# Designing a minibinder against a phosphopantetheine binding protein

A phenylalanine on one of the target's helices sat at the centre of the modelled binding site, flanked by leucines, an isoleucine and acidic residues. The target was a phosphopantetheine binding protein from the Terrabacteria group, possibly a single domain of it, and the binder was a helical protein of 93 residues. All structures and effects on binding described here were computed, not measured.

Target sequence: MRDQTVVDVVFEEWRSALGAEHPAEDDDFFAAGGDSQLALQMVSRIERRLDIRFPLEVLFIEGTLGSVLNACEERVSA

Starting binder: MSLPEEIRELKRRLREMSDEELLEAIRRILRRVRENPRLDRGEIRELVEILREEEEVEEEEERMLEYIEEHALEDPLNALALILSILRMRRRR

Folding the sequences together gives this model.
Amino acid sequence: MRDQTVVDVVFEEWRSALGAEHPAEDDDFFAAGGDSQLALQMVSRIERRLDIRFPLEVLFIEGTLGSVLNACEERVSA
Amino acid sequence: MSLPEEIRELKRRLREMSDEELLEAIRRILRRVRENPRLDRGEIRELVEILREEEEVEEEEERMLEYIEEHALEDPLNALALILSILRMRRRR
């Protein structure tokens, strides 16, 4: 079960960055039309709102909304 | 092949590669470094210098390079991801 605060922030920022109305956890940021600048802007906003440092390599390596959620939850818990 | 040599090679081949090829190369590099983290601040600075060797650094890229030098050296893997993001941005110009 996911942390609802992380879910709310990440889904909101993902939707804002990609224009996706109903994102799914298997959606890949770059396959869905994201580029590096959108990624950096999204990550910056997530970092500010959750007060974390996001591991940007996760977005390139795993790339999915679910992987972003997992990484954020880990960093909030640290 | 050293990471600076790999980055120089990507830079040289940038216009020859499709976006999909470049993204896969980026994934391979980041995955490898994450699994065997030996990257340090000195190496990141060297990579930043490689990116600056070209004649034209866009204003947006310069801001990113400054951010890396000021804030990201403490997390070398994250800094590397930022560096590779700059190459991908250049390819798309």

The binder's helix 2 lay against that phenylalanine, Phe60, and the target's neighbouring Ile61 and Glu62. Helix 5 covered the target's Phe30, Ser36, Leu40, Leu56 and Glu57, while helix 4 reached its Gln37 and Leu40. Each variant was made from the running best, initially the starting binder, and ranked against it.

## 1. A81L

The binder's Ala81, in helix 5, rested against the target's Leu56 and Glu57. With leucine there, the variant ranked far worse, and no reliable binding pose was predicted. The helix probably lay too close to the target to make room for a larger side chain.

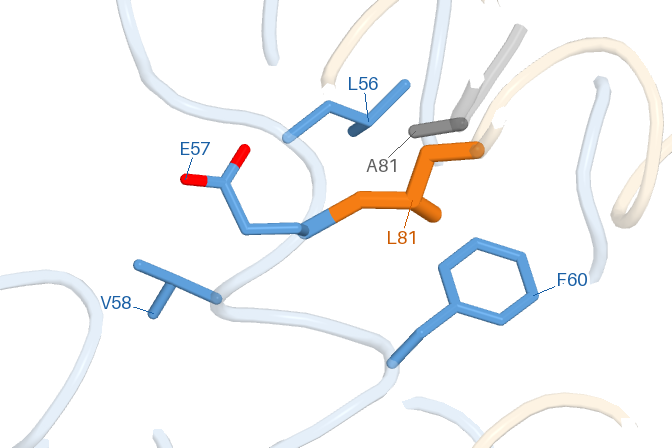
A81L beside target Leu56, Glu57 and Phe60, with the old side chain in gray, the new one in orange and target residues in blue. Throughout, dashed lines are the polar contacts of just the one model drawn; a bond that most other predictions lack is treated as absent in the text.

## 2. R27N

Arg27, in the binder's helix 2, formed a salt bridge with the target's Asp28, lay against its Phe60 and hydrogen-bonded to the Phe60 backbone. Asparagine ranked far lower, leaving the placement of the binder uncertain. Short and neutral, it presumably lacked the reach or the charge suited to this spot.

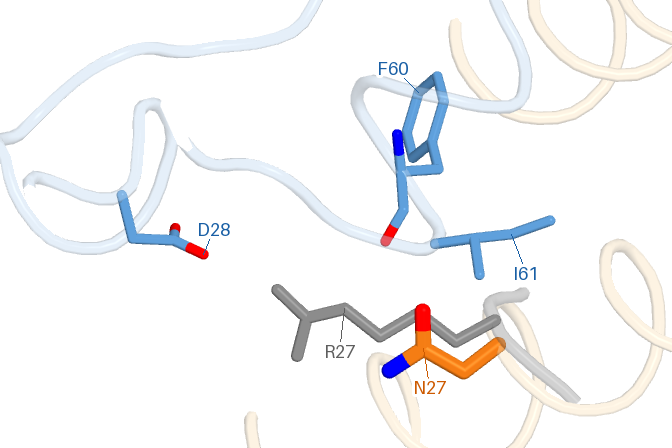
R27N laid onto the earlier pose, with target Asp28, Phe60 and Ile61.

## 3. R27E + R34E

This variant replaced both Arg27, the partner of target Asp28 and Phe60, and Arg34, which lay on target Ile61 and paired with Glu62. It ranked much worse and yielded no dependable pose. Putting negative charges opposite an acidic surface likely caused repulsion, though the share due to each change was unknown.

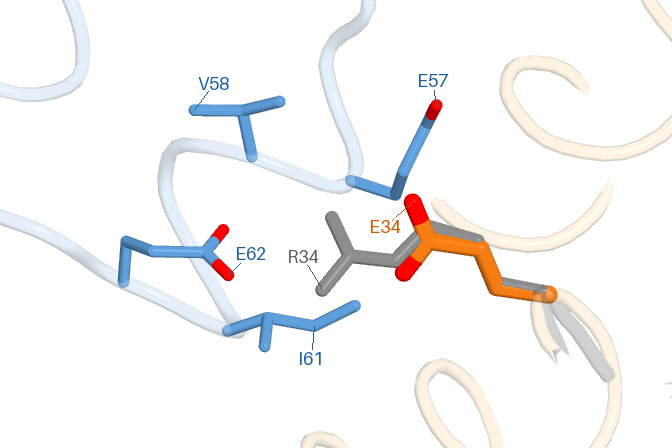
R34E laid onto the earlier pose, with target Glu57, Ile61 and Glu62.

## 4. A81E + L82I

In the binder's helix 5, Ala81 touched target Leu56 and Glu57, and Leu82 touched target Leu40 and Leu56. Changing both sent the variant far down the ranking, with no convincing complex. Glutamate may have brought bulk and like charge next to Glu57, and isoleucine, branched near the backbone, may have fitted poorly. The effects could not be separated.

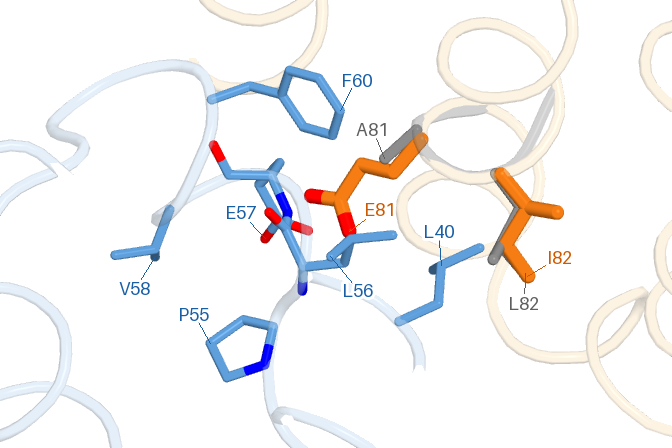
A81E + L82I laid onto the earlier pose, with target Leu40, Leu56 and Glu57.

## 5. R27F

Here an aromatic ring replaced the binder's Arg27, which had contacted target Asp28 and Phe60. The result ranked far worse, and the binder found no well-defined position. A ring could in principle stack on Phe60, but the failure suggested that a rigid, uncharged side chain was a poor substitute for a flexible, positive one.

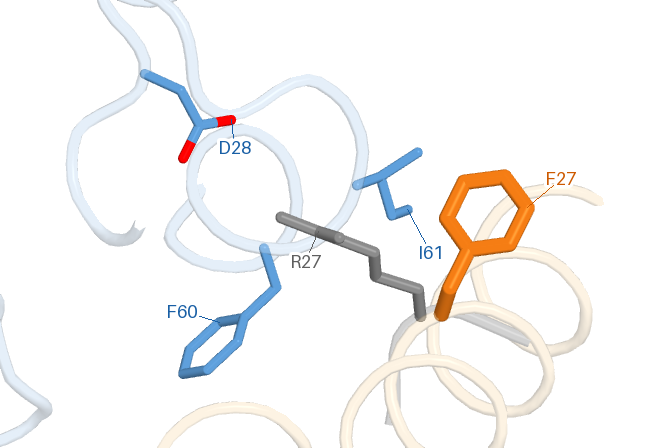
R27F laid onto the earlier pose, with target Asp28, Phe60 and Ile61.

## 6. L23W

Leu23, in the binder's helix 2, nestled against the target's Phe30 and Phe60. Tryptophan ranked lower. It touched the same rings, and binder Ala81 and Ser85 now met Phe60. However, binder Ile26 lost Phe60, Arg27 lost its salt bridge to Asp28, and Leu30 lost Glu57. The bulky indole seemed to shift helix 2 out of position.

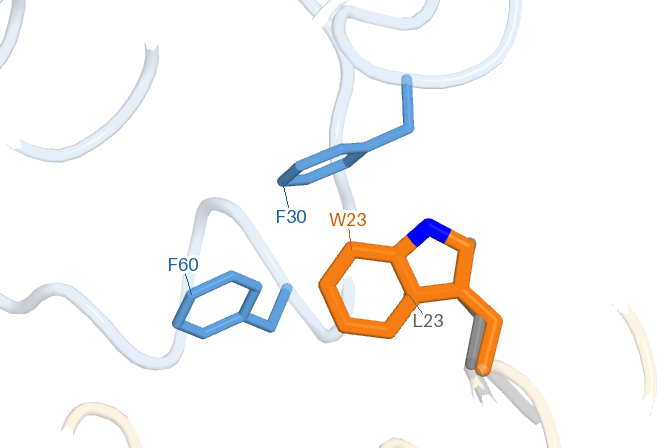
L23W with target Phe30 and Phe60.

## 7. R34Q

The binder's Arg34, in helix 2, lay across target Ile61 and formed a salt bridge with Glu62. Glutamine in its place ranked far worse. It only grazed Ile61, and the salt bridge was gone. Arginine apparently did double duty, covering a hydrophobic residue with its long stem while its tip met an acid.

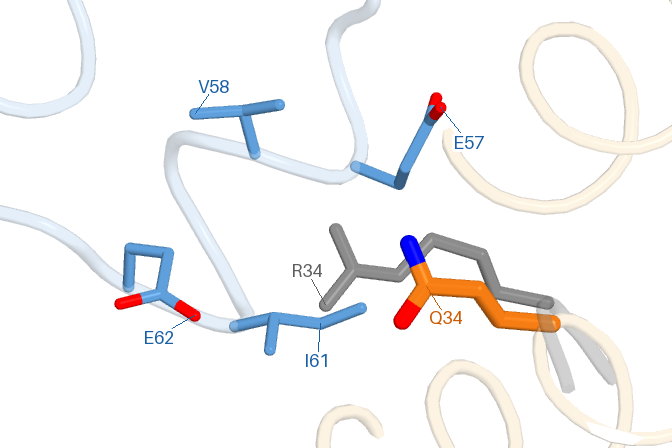
R34Q with target Glu57, Ile61 and Glu62.

## 8. R27S + Y67H

Binder Arg27 engaged target Asp28 and Phe60, whereas Tyr67, in helix 4, had no lasting contact with the target. The combined variant ranked much lower, without a trustworthy pose. Serine was the likelier cause, given the earlier substitutions at position 27, but Y67H was never tested alone.

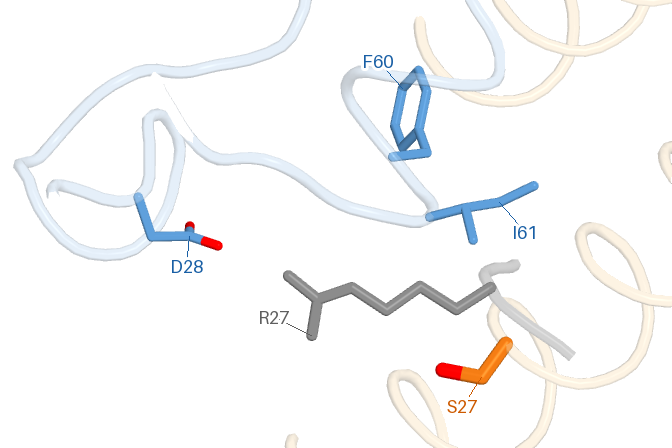
R27S laid onto the earlier pose, with target Asp28, Phe60 and Ile61.

## 9. R27K

Lysine replaced the binder's Arg27, with its links to target Asp28 and to the side chain and backbone of Phe60. This variant ranked better and became the running best. Lys27 still lay against Phe60 but made neither the salt bridge nor the hydrogen bond, so those were dispensable. A long, flexible, positive side chain seemed to be the common requirement, although the contacts did not explain lysine's advantage.

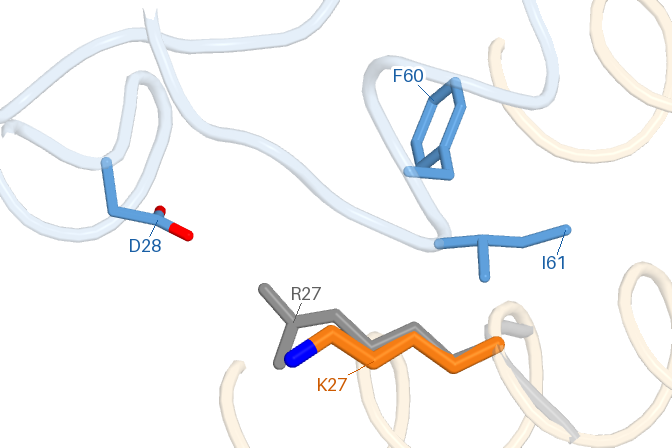
R27K with target Asp28, Phe60 and Ile61.

## 10. E58D

Glu58, in a binder loop, made no persistent contact with the target. Shortening it to aspartate left the ranking about level, and the change was not kept. Asp58 also stayed clear of the target and preserved the charge, which probably explained the indifference.

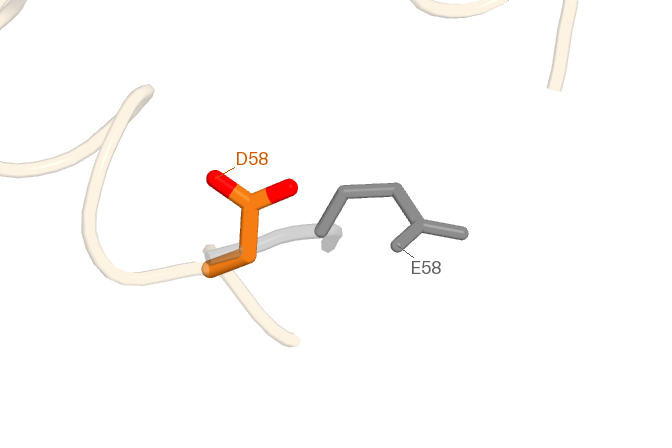
E58D, with no target residue near enough to be drawn.

## 11. N78Q

Asn78, in the binder's helix 5, hydrogen-bonded to the backbone of target Leu56. The longer glutamine ranked worse. Its amide bonded instead to target Glu47 and the backbone of Phe54. The extra methylene presumably carried it past its original partner, and the new bonds did not compensate.

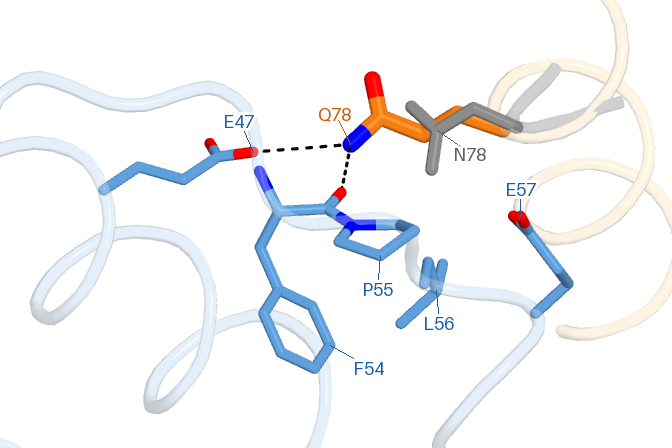
N78Q with target Glu47, Phe54 and Leu56.

## 12. L39I

The binder's Leu39 sat in a loop without regularly touching the target. Isoleucine ranked about the same and was not carried forward. It likewise made no stable contact. Elsewhere, binder Met64 lost touch with target Leu40, at no evident cost.

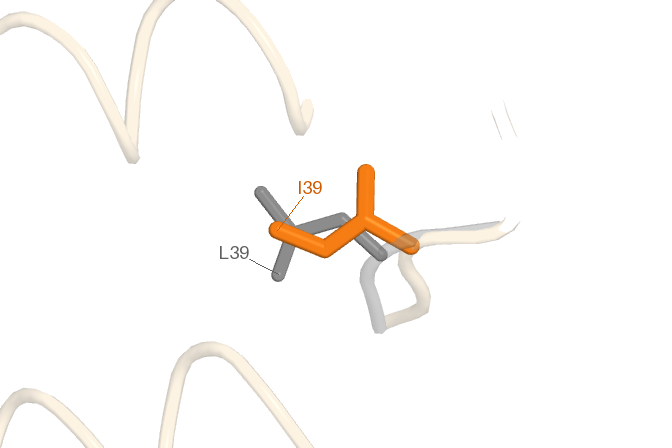
L39I, with no target residue within drawing range.

## 13. L23A + K27R

In the binder's helix 2, Leu23 lay against target Phe30 and Phe60, and Lys27 against Phe60. Trimming the first and restoring arginine at the second gave a variant that ranked lower. Ala23 no longer held contact with the target, Arg27 leaned on target Ile61, and binder Ser85 met Phe60. Lost hydrophobic cover may have hurt, but arginine had already ranked below lysine, so L23A could not be blamed alone.

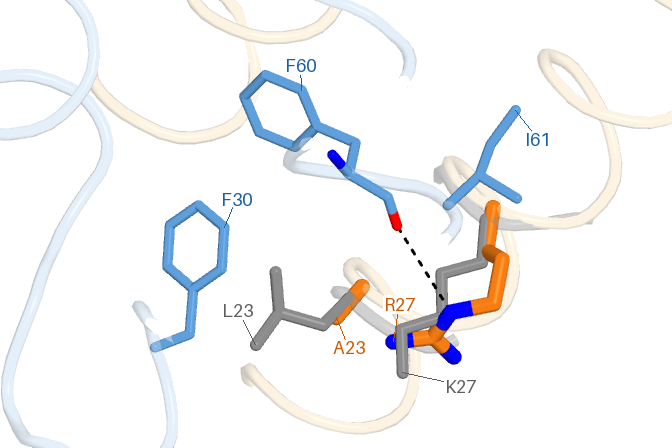
L23A + K27R with target Phe30, Phe60 and Ile61.

## 14. H71I

His71, in the binder's helix 4, only brushed the target's Arg53, a loop residue. Isoleucine ranked higher, and this variant took over as the running best. Ile71 packed against Arg53, plausibly along the nonpolar part of that side chain. Binder Ser85 and Met89 also reached target Leu40 as Met64 left it, and Asn78 bonded to the backbone of target Phe54. The gain may therefore have come partly from a resettling of helix 5.

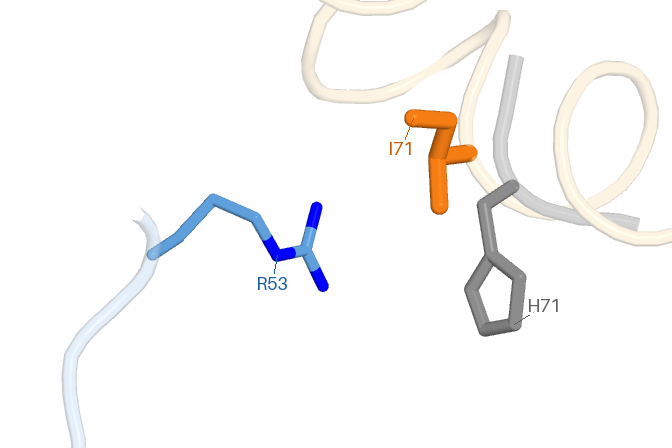
H71I with target Arg53.

## 15. S85A + R88H

In the binder's helix 5, Ser85 touched target Leu40, while Arg88 lay on target Phe30 and hydrogen-bonded to Ser36. Together the changes ranked better, and both joined the running best. Ala85 rested on target Phe60. His88 fitted against Phe30, Asp35 and Ser36, bonding to both the side chain and backbone of that serine. Binder Lys27 moved from Phe60 to Ile61, and Asn78 gave up its bond to Phe54.

Alanine likely suited the hydrophobic surroundings, and the compact histidine ring could combine packing with hydrogen bonding. Neither change was tested separately.

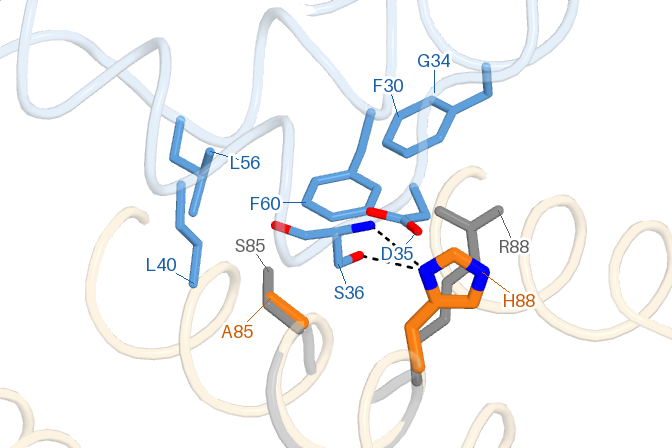
S85A + R88H with target Phe30, Asp35, Ser36, Leu40 and Phe60.

## 16. A81I + A85T

The binder's Ala81 faced target Leu56 and Glu57, and Ala85, one helical turn away, faced Phe60. The variant with both enlarged ranked far worse. Ile81 added contact with Phe60, and Thr85 touched target Ser36 and Leu40 instead of Phe60. Meanwhile binder Leu23 lost Phe60, Leu82 lost Leu56, and Met89 lost Ser36. The branched side chains probably wedged the surfaces apart, consistent with A81L, though their individual effects were unresolved.

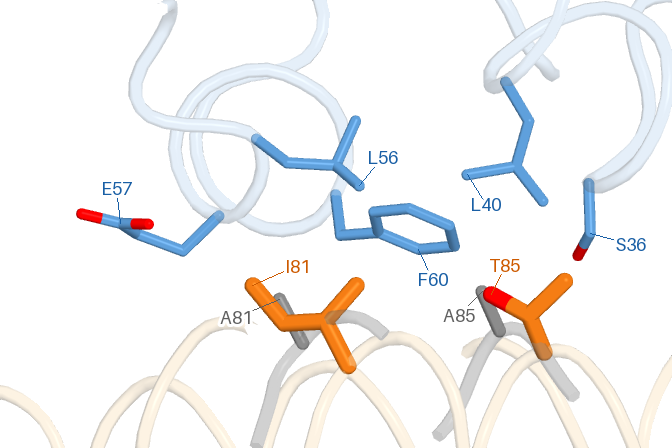
A81I + A85T with target Ser36, Leu40, Leu56, Glu57 and Phe60.

## 17. Y67E + L73K

Neither Tyr67 nor Leu73, both in the binder's helix 4, consistently touched the target. With charged residues at both positions the ranking was essentially unchanged, and the running best stood. Glu67 and Lys73 also stayed off the interface, which likely explained the tolerance.

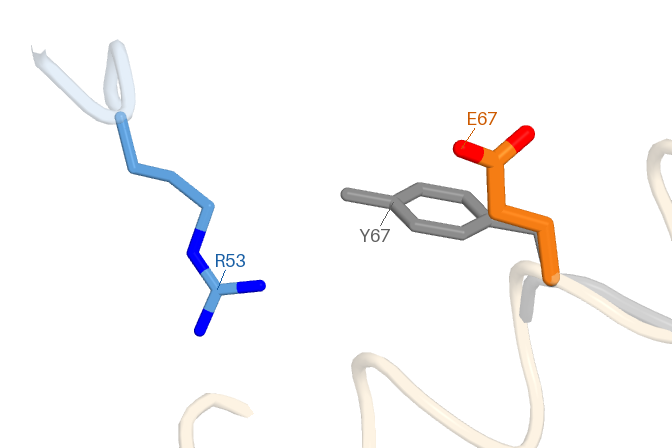
Y67E with target Arg53.

## The final design

The best design overall came from variant 15 and carried R27K + H71I + S85A + R88H. It ranked far higher than the starting binder, and its interface was predicted with confidence.

Final binder: MSLPEEIRELKRRLREMSDEELLEAIKRILRRVRENPRLDRGEIRELVEILREEEEVEEEEERMLEYIEEIALEDPLNALALILAILHMRRRR

Helices 2 and 5 supplied the main contacts, which included a salt bridge from binder Arg92 to target Asp35. The contact between binder Ile71 and target Arg53 was not among them, leaving its lasting role uncertain.

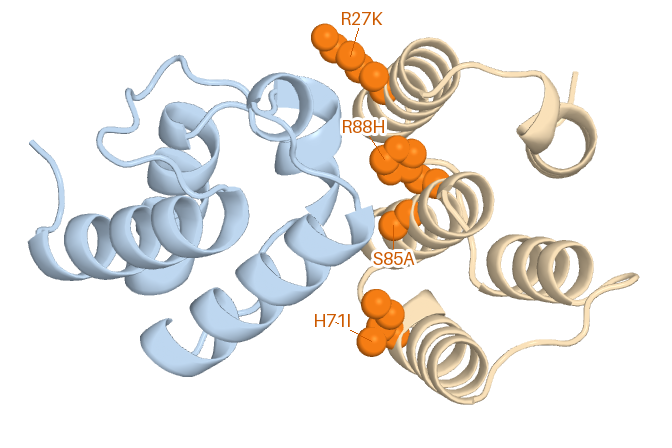
The final complex, with the target in pale blue, the binder in pale orange and side chains that differ from the start as orange spheres.

## What the target wanted from a binder

The predictions favored medium-sized aliphatic side chains around the target's Phe60, supplied by binder Leu23, Ile26 and Leu30, with Leu82 covering target Leu40 and Leu56. Beside this patch they favored long, positive residues: lysine at binder position 27, and arginine at 34 to span target Ile61 and Glu62.

Along helix 5, the preferred combination was alanine at 81 and 85, where the surfaces came close, and histidine at 88 against target Phe30, Asp35 and Ser36. The evidence for 85 and 88 came only from paired changes. Asparagine was favored over glutamine at 78, and isoleucine over histidine at 71.

The predictions argued against extra bulk at 23 or 81, short or aromatic residues at 27, and loss of the arginine at 34. Acidic residues facing the target's Asp28, Glu57 or Glu62 also appeared only in poorly ranked variants.